Predicted effects of mutations in an antibody Fv against a DUF4143 domain-containing protein

The target is a DUF4143 domain-containing protein from Hyphomicrobiales: MSPEDLVRFFHQRRFPLTDEKYLQTRIEEVFTAEGIAFEREVRLSSKDIIDFIVDGDIGIEVKIKGGKRNIYDQVSRYCAHDRIKSVVLLTAVSMGFPPEIDGKSCYVASLGRGWL

The starting Fv, numbered sequentially along each chain and distinguished from the target by the prefixes H: (heavy) and L: (light), is: VH: EVQLVESGGGLVQPGGSLRLSCAASGFTVSDYEMNWVRQAPGKGLEWVGRIQSKAFIGTTHYAESVKGRFTISRDDSKNSLYLQMNSLKTEDTAVYYCARKEPIYDDGMLFHGGFEPWGQGTTVTVSS VL: DIVMTQTPLSLSVTPGQPASISCKSSQSLVDSDGNIYLNWVLQKPGQSPQRLIYELSNRASGVPDRFSGSGSGTDFTLKISRVEAEDVGVYYCMQDFKLPTFGQGTKLEIK

This is the structural model for those sequences.
Amino acid sequence: MSPEDLVRFFHQRRFPLTDEKYLQTRIEEVFTAEGIAFEREVRLSSKDIIDFIVDGDIGIEVKIKGGKRNIYDQVSRYCAHDRIKSVVLLTAVSMGFPPEIDGKSCYVASLGRGWL
Amino acid sequence: EVQLVESGGGLVQPGGSLRLSCAASGFTVSDYEMNWVRQAPGKGLEWVGRIQSKAFIGTTHYAESVKGRFTISRDDSKNSLYLQMNSLKTEDTAVYYCARKEPIYDDGMLFHGGFEPWGQGTTVTVSS
Amino acid sequence: DIVMTQTPLSLSVTPGQPASISCKSSQSLVDSDGNIYLNWVLQKPGQSPQRLIYELSNRASGVPDRFSGSGSGTDFTLKISRVEAEDVGVYYCMQDFKLPTFGQGTKLEIK
């Protein structure tokens, strides 16, 4: 599964936006039902835990809310790890994002319609 | 030097179709959000639609006035943006501009830099 | 859609005098971080539009410091401290907090 396929996968589905933990649980259920190989709450270092890794090397971080700088800094830290080849940011926060950090491709899957 | 050049404008009858092109130089179009903006004769600026960067997998959005009739696409091999206009109406008569939305990244800060650059525009006339 | 309303729609100013253009949005343009997504665009006679001010108060490269932008959540102002002949044109406010929309434009002329 490519990171682009994963973004399309998210965009074709509705997810609850009221609670990040509930959203992550819903994602886990959908991944299991669709037979998508993933790991949950993966520790990359003493400081870095990413919400999901798909197919062993696609990181997923889920953010319903939060500051744009903090979200960028967090994804940037994940991109520094050799295990991560690309990152998908699944977020309801309306923000820009660079297409690459530290040689890793970055993608944004937009949740909700508030930025429309 | 960063430039945008629109082309493909012309005269078309109502109900017809036209495809506009926007050629970019000095930057890679897939790294940026690209926008179409139009200006009817003697009128103000009206946003038409956008295609987001490859980080957003080229997701498109449209003004309500053109939704379902216009389609924005990008050809990375030609570094070009396109506006396919179908079911044209006389109120679509305008100068059409393409514009880049410049995100500014500085020390982890993300700013929205508005639209820069703008192209020189291409004229579309829809009349009987 | 967020509606942007400019006043005045036309302005005639003696060279060297100040000018002020108002823009109001139908919704707040402030995000959860306090960023304000209000831009000003200038279209000089016979030219394509050009970026003037982005994110409320940041001048684009090459824009003289006599131009300044200010405002709060829904009320915004562009000020020109000393109008010069080269400033003639139509000024648009534009929001990109949501899908972009423009004000009606304000035509600035020299008396």

All structures and binding effects described here are predicted by computation, and none has been measured.

The variant H:K54R+H:L110Q is a better predicted binder than the starting design and becomes the current lead. In CDR-H2, H:Arg54 keeps the lysine's contact with Pro99 and adds a hydrogen bond to its backbone. In CDR-H3, H:Leu110 lies against Tyr72, whereas H:Gln110 meets Gly96 and hydrogen-bonds to its backbone. The H:Asp107 backbone also gains a bond to Arg69, while L:Leu99 loses touch with Leu116. Both new side chains plausibly suit the exposed backbone of this target loop, but their contributions cannot be separated.

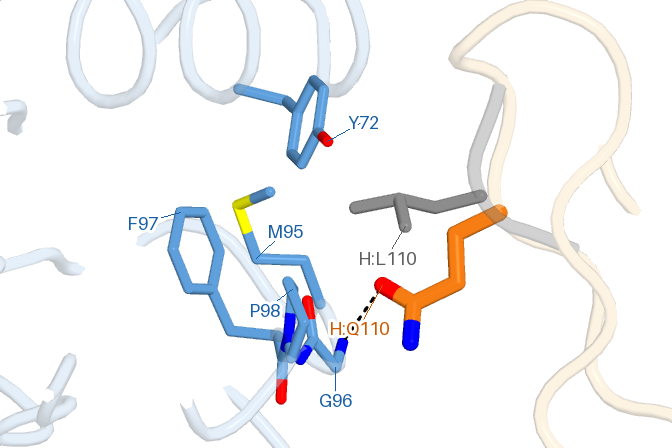
H:L110Q beside Tyr72 and Gly96, with the old side chain in gray, the new one in orange and target residues in blue. Only one of the repeated predictions is pictured each time, with dashes for its possible hydrogen bonds; only those that persist from model to model count as bonds in the text.

Adding L:N35D gives a better predicted binder, and the mutation is carried forward. L:Asn35, in CDR-L1, has no stable partner on the target, but L:Asp35 forms a salt bridge with Lys68. Elsewhere, L:Lys98 gains a hydrogen bond to the Gly114 backbone. Because asparagine and aspartate are nearly the same shape, the benefit probably comes from the negative charge.

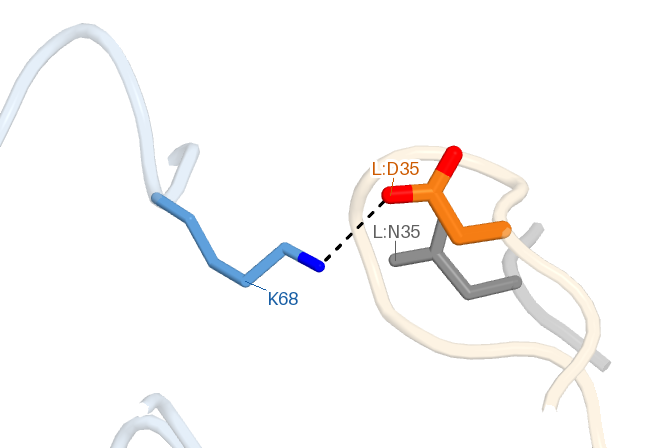
L:N35D with target residue Lys68.

H:F56M+H:M109V is a much poorer predicted binder than the current lead. H:Phe56 spans Gly96, Val108 and Trp115, of which methionine reaches only Val108. H:Val109, like the methionine it replaces, rests against Arg69. Losing the broad aromatic face at H:56 is the likelier cause, although neither mutation is tested alone.

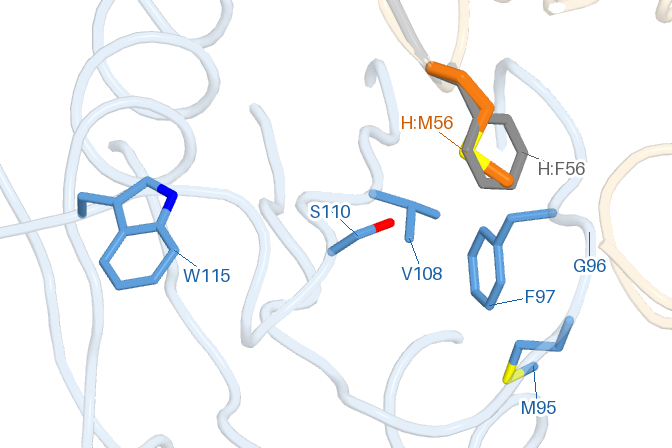
H:F56M among target residues including Gly96, Val108 and Trp115.

With L:Y37R+L:L99K, predicted binding is essentially unchanged, so the current lead stays. The hydrogen bond from L:Tyr37 to Lys68 gives way to a positive charge near that lysine, while L:Lys99 contacts Leu116 as the leucine does. The L:Phe97 backbone gains a hydrogen bond to Ser94, and H:Asp31 parts from Pro99. Any repulsion from Lys68 appears to be small or offset by the other changes.

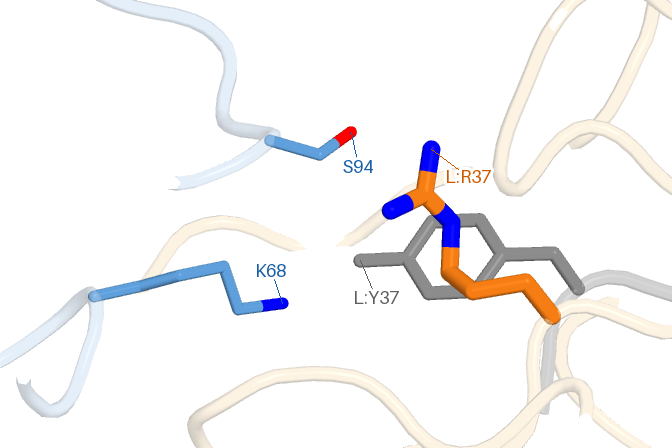
L:Y37R with Lys68 and Ser94 of the target.

The pair H:I57G+H:H112F makes a poorer predicted binder and is set aside. H:Ile57 fits against Glu4 and Val7 on a target helix and Tyr107 on a strand. Glycine gives up this packing and makes a backbone hydrogen bond to Arg8. H:Asp31, H:Arg54 and H:Ala55 all leave Pro99, with H:Arg54 now touching Glu4. H:His112 only grazes Gly96, and phenylalanine there has no lasting contact. The isoleucine may help seat CDR-H2, though the second mutation could share the cost.

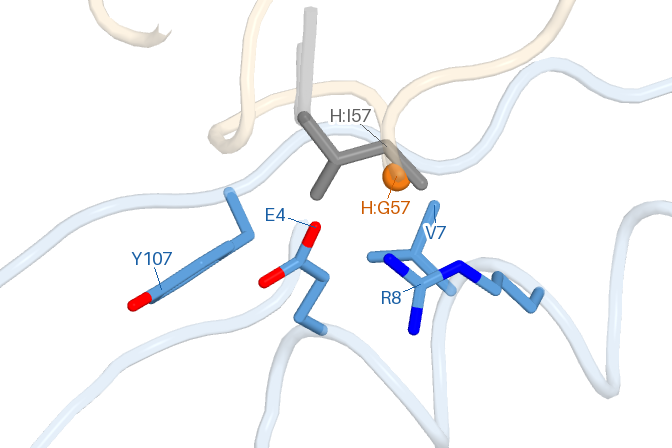
H:I57G with target residues Glu4, Val7, Arg8 and Tyr107.

L:D33N is a poorer predicted binder than the current lead. Asparagine reproduces the aspartate's contacts with Gly67 and Lys68, including the hydrogen bond to the Lys68 backbone. However, the backbones of Gly66 and Gly114 lose their bonds to L:Ser32 and L:Lys98, respectively. The result suggests that negative charge is useful beside Lys68 and Arg69 even without a direct salt bridge.

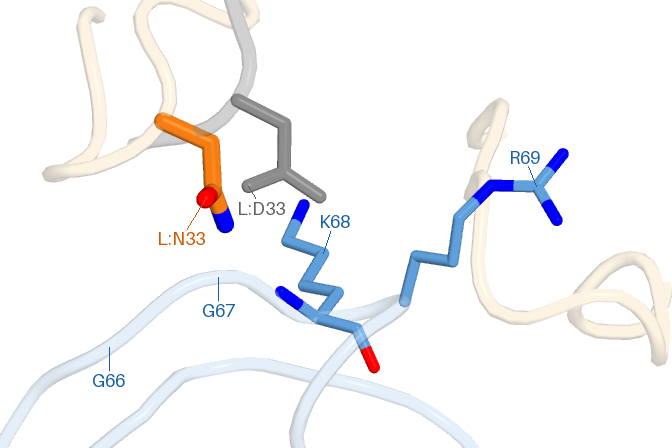
L:D33N beside the target segment from Gly66 to Arg69.

L:D33P yields a much poorer predicted binder. Proline touches only Gly66, abandoning Gly67 and Lys68, and L:Ser32 no longer bonds to the Gly66 backbone. Proline has neither a charge nor a hydrogen-bonding side chain, and its ring may also constrain CDR-L1 unfavorably.

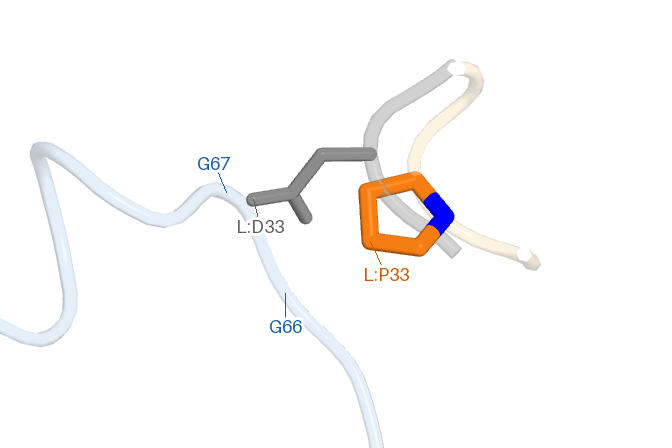
L:D33P near Gly66 and Gly67, with the old binder superimposed on the new pose.

The variant H:R54F+H:D107L is a much poorer predicted binder. Where H:Arg54 sits against Pro99, phenylalanine only brushes Pro99 and Tyr107. The marginal contact of H:Asp107 with Arg69 disappears with leucine. H:Asp31 and H:Ala55 also lose Pro99, and H:Phe56 loses Trp115, although L:Asp33 gains a salt bridge with Lys68. Neither new hydrophobic group finds a close fit, and together they seem to loosen the heavy chain's packing.

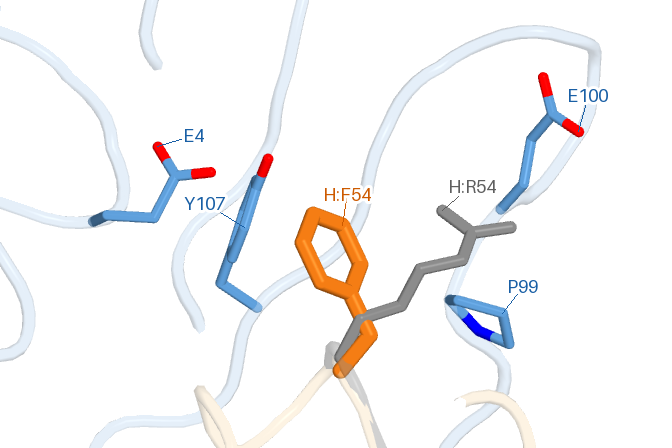
H:R54F with target residues Glu4, Pro99, Glu100 and Tyr107.

H:M109Y leaves predicted binding about the same and is not adopted. Tyrosine lies against Arg69 as methionine does, while the bond from L:Lys98 to the Gly114 backbone is lost. Since valine also keeps the Arg69 contact, that contact seems to demand no particular side-chain shape.

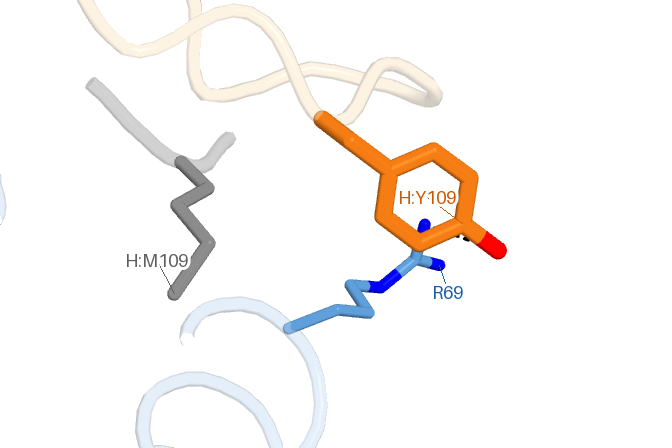
H:M109Y beside Arg69, with the old binder overlaid on the new pose.

Introducing L:D33H produces a much poorer predicted binder. Histidine still touches Gly67 and Lys68 and also reaches Gly66, but its hydrogen bond goes to the backbone of Gly66 in place of Lys68. L:Ser32 loses its own bond to Gly66, and H:Phe56 separates from Trp115. A larger, mostly neutral ring is apparently no substitute for the small carboxylate.

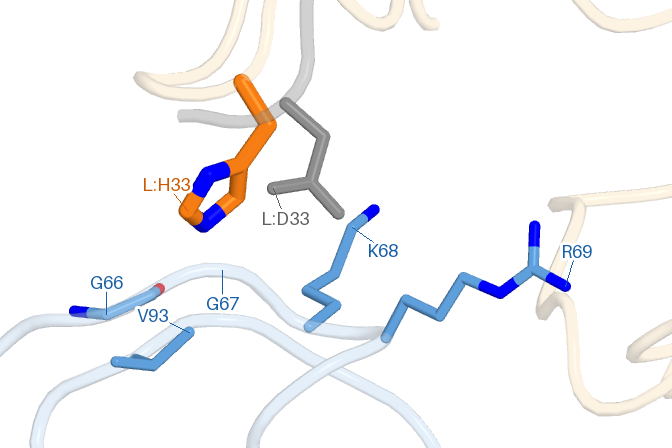
L:D33H with target residues Gly66 to Arg69 and Val93.

L:S32N+L:D33Y is a poorer predicted binder than the current lead. L:Asn32 does not keep the serine's bond to the Gly66 backbone. L:Tyr33 bonds there instead of to Lys68, and lies against Gly66, Lys68 and Val93. H:Arg54 gains a hydrogen bond to the Pro99 backbone and a salt bridge with Glu100, while H:Phe56 loses Trp115 and L:Lys98 loses its bond to Gly114. The gains may soften the penalty, but the decline again fits a preference for aspartate at L:33.

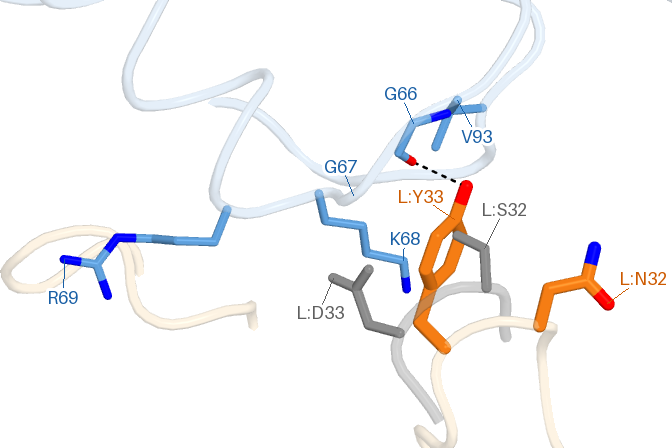
L:S32N+L:D33Y beside Gly66, Lys68 and Val93 of the target.

The combination L:Y37K+L:F97W is a better predicted binder and becomes the current lead. In CDR-L3, L:Phe97 scarcely reaches Ser94, whereas the larger tryptophan settles against it. L:Lys37 replaces the tyrosine's hydrogen bond to Lys68 with a nearby positive charge. L:Ser32 shifts its bond from the Gly66 backbone to that of Lys68, L:Lys98 gains packing against Gly114, and H:Met109 leaves Arg69. The tryptophan is the more plausible source of the gain, since adjacent like charges should not help, but no variant isolates it.

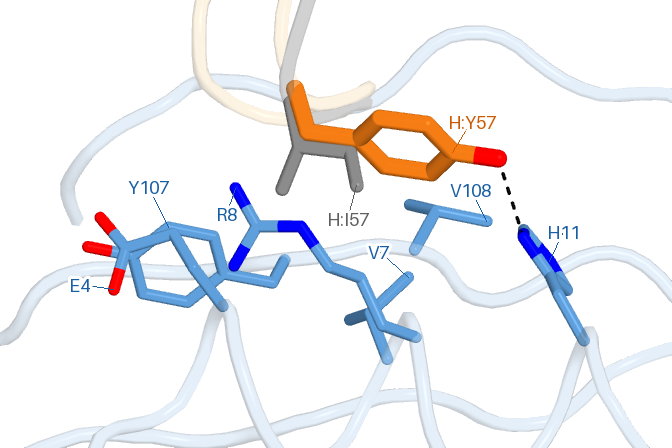
H:I57Y with target residues including Glu4, Val7 and Tyr107.

Before that light-chain pair is introduced, H:I57Y is tested on the preceding lead, which still has L:Tyr37 and L:Phe97, and is a much poorer predicted binder. Tyrosine retains Val7 but loses Glu4 and Tyr107, and the bond from L:Ser32 to Gly66 also disappears. Taken with the glycine variant, this suggests that the site suits a compact, branched hydrophobic side chain. H:Ile57 is therefore retained in the lead that carries L:Y37K+L:F97W.

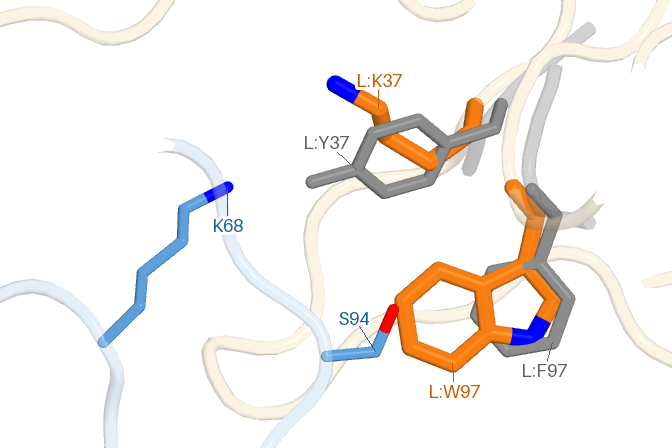
L:Y37K+L:F97W with target residues Lys68 and Ser94.

H:A55F+H:I57R is a much poorer predicted binder than the current lead. In the lead, H:Ala55 touches Pro99 and shares a backbone hydrogen bond with Val108, while H:Ile57 meets Glu4, Val7 and Tyr107. The variant cannot be placed reliably on the target, so crowding by the two larger side chains is only a conjecture.

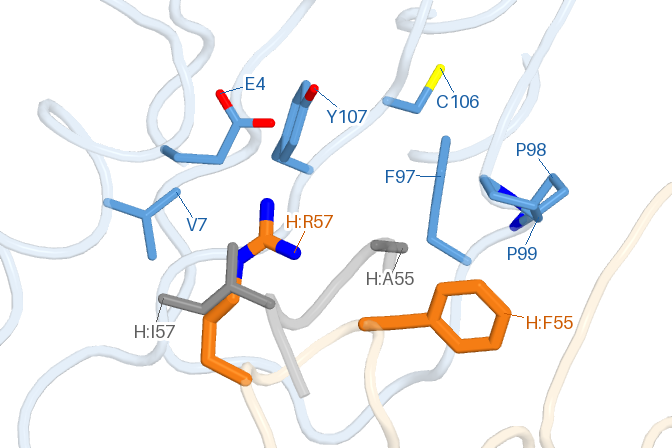
H:A55F+H:I57R with target residues including Val7, Pro99 and Tyr107.

H:D31K+H:G108A is a comparable predicted binder, and the current lead is kept. In CDR-H1, lysine contacts Pro99 just as aspartate does, suggesting that charge matters little there. Neither glycine nor alanine at H:108 engages the target consistently.

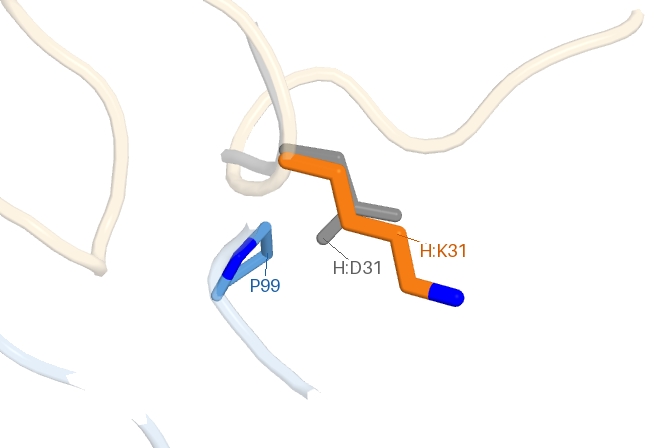
H:D31K beside target residue Pro99.

The best design overall carries H:K54R+H:L110Q+L:N35D+L:Y37K+L:F97W and is a much better predicted binder than the start, with a confidently modelled interface. Its sequence is: VH: EVQLVESGGGLVQPGGSLRLSCAASGFTVSDYEMNWVRQAPGKGLEWVGRIQSRAFIGTTHYAESVKGRFTISRDDSKNSLYLQMNSLKTEDTAVYYCARKEPIYDDGMQFHGGFEPWGQGTTVTVSS VL: DIVMTQTPLSLSVTPGQPASISCKSSQSLVDSDGDIKLNWVLQKPGQSPQRLIYELSNRASGVPDRFSGSGSGTDFTLKISRVEAEDVGVYYCMQDWKLPTFGQGTKLEIK

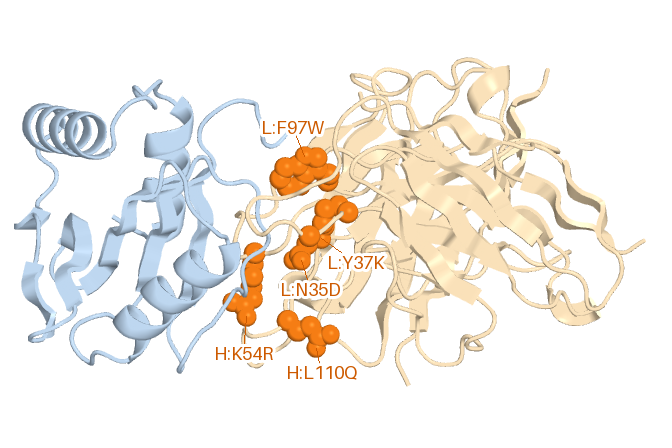
The final complex, with the target in pale blue, the binder in pale orange and side chains that differ from the start as orange spheres.

The predictions favor an acidic CDR-L1 facing the target's basic helix residues. In the final model, L:Asp31 forms a salt bridge with Lys68, L:Asp33 with Arg69, and L:Asp35 with both. They also favor a closely fitted CDR-H2, with H:Arg54 against Pro99, a small H:Ala55 bonded to the Val108 backbone, an aromatic H:Phe56 across Gly96, Phe97, Val108 and Trp115, and a branched H:Ile57 between helix and strand. In CDR-L3, L:Trp97 covers Ser94, while L:Lys98 and L:Leu99 meet the target's C-terminal residues. H:Gln110 and L:Lys37 are supported only as members of pairs, and H:31, H:108 and H:109 appear tolerant of the changes tried. The predictions argue against replacing L:Asp33, removing the ring at H:56, making H:57 much smaller or bulkier, or exchanging the charges at H:54 and H:107 together for hydrophobic groups.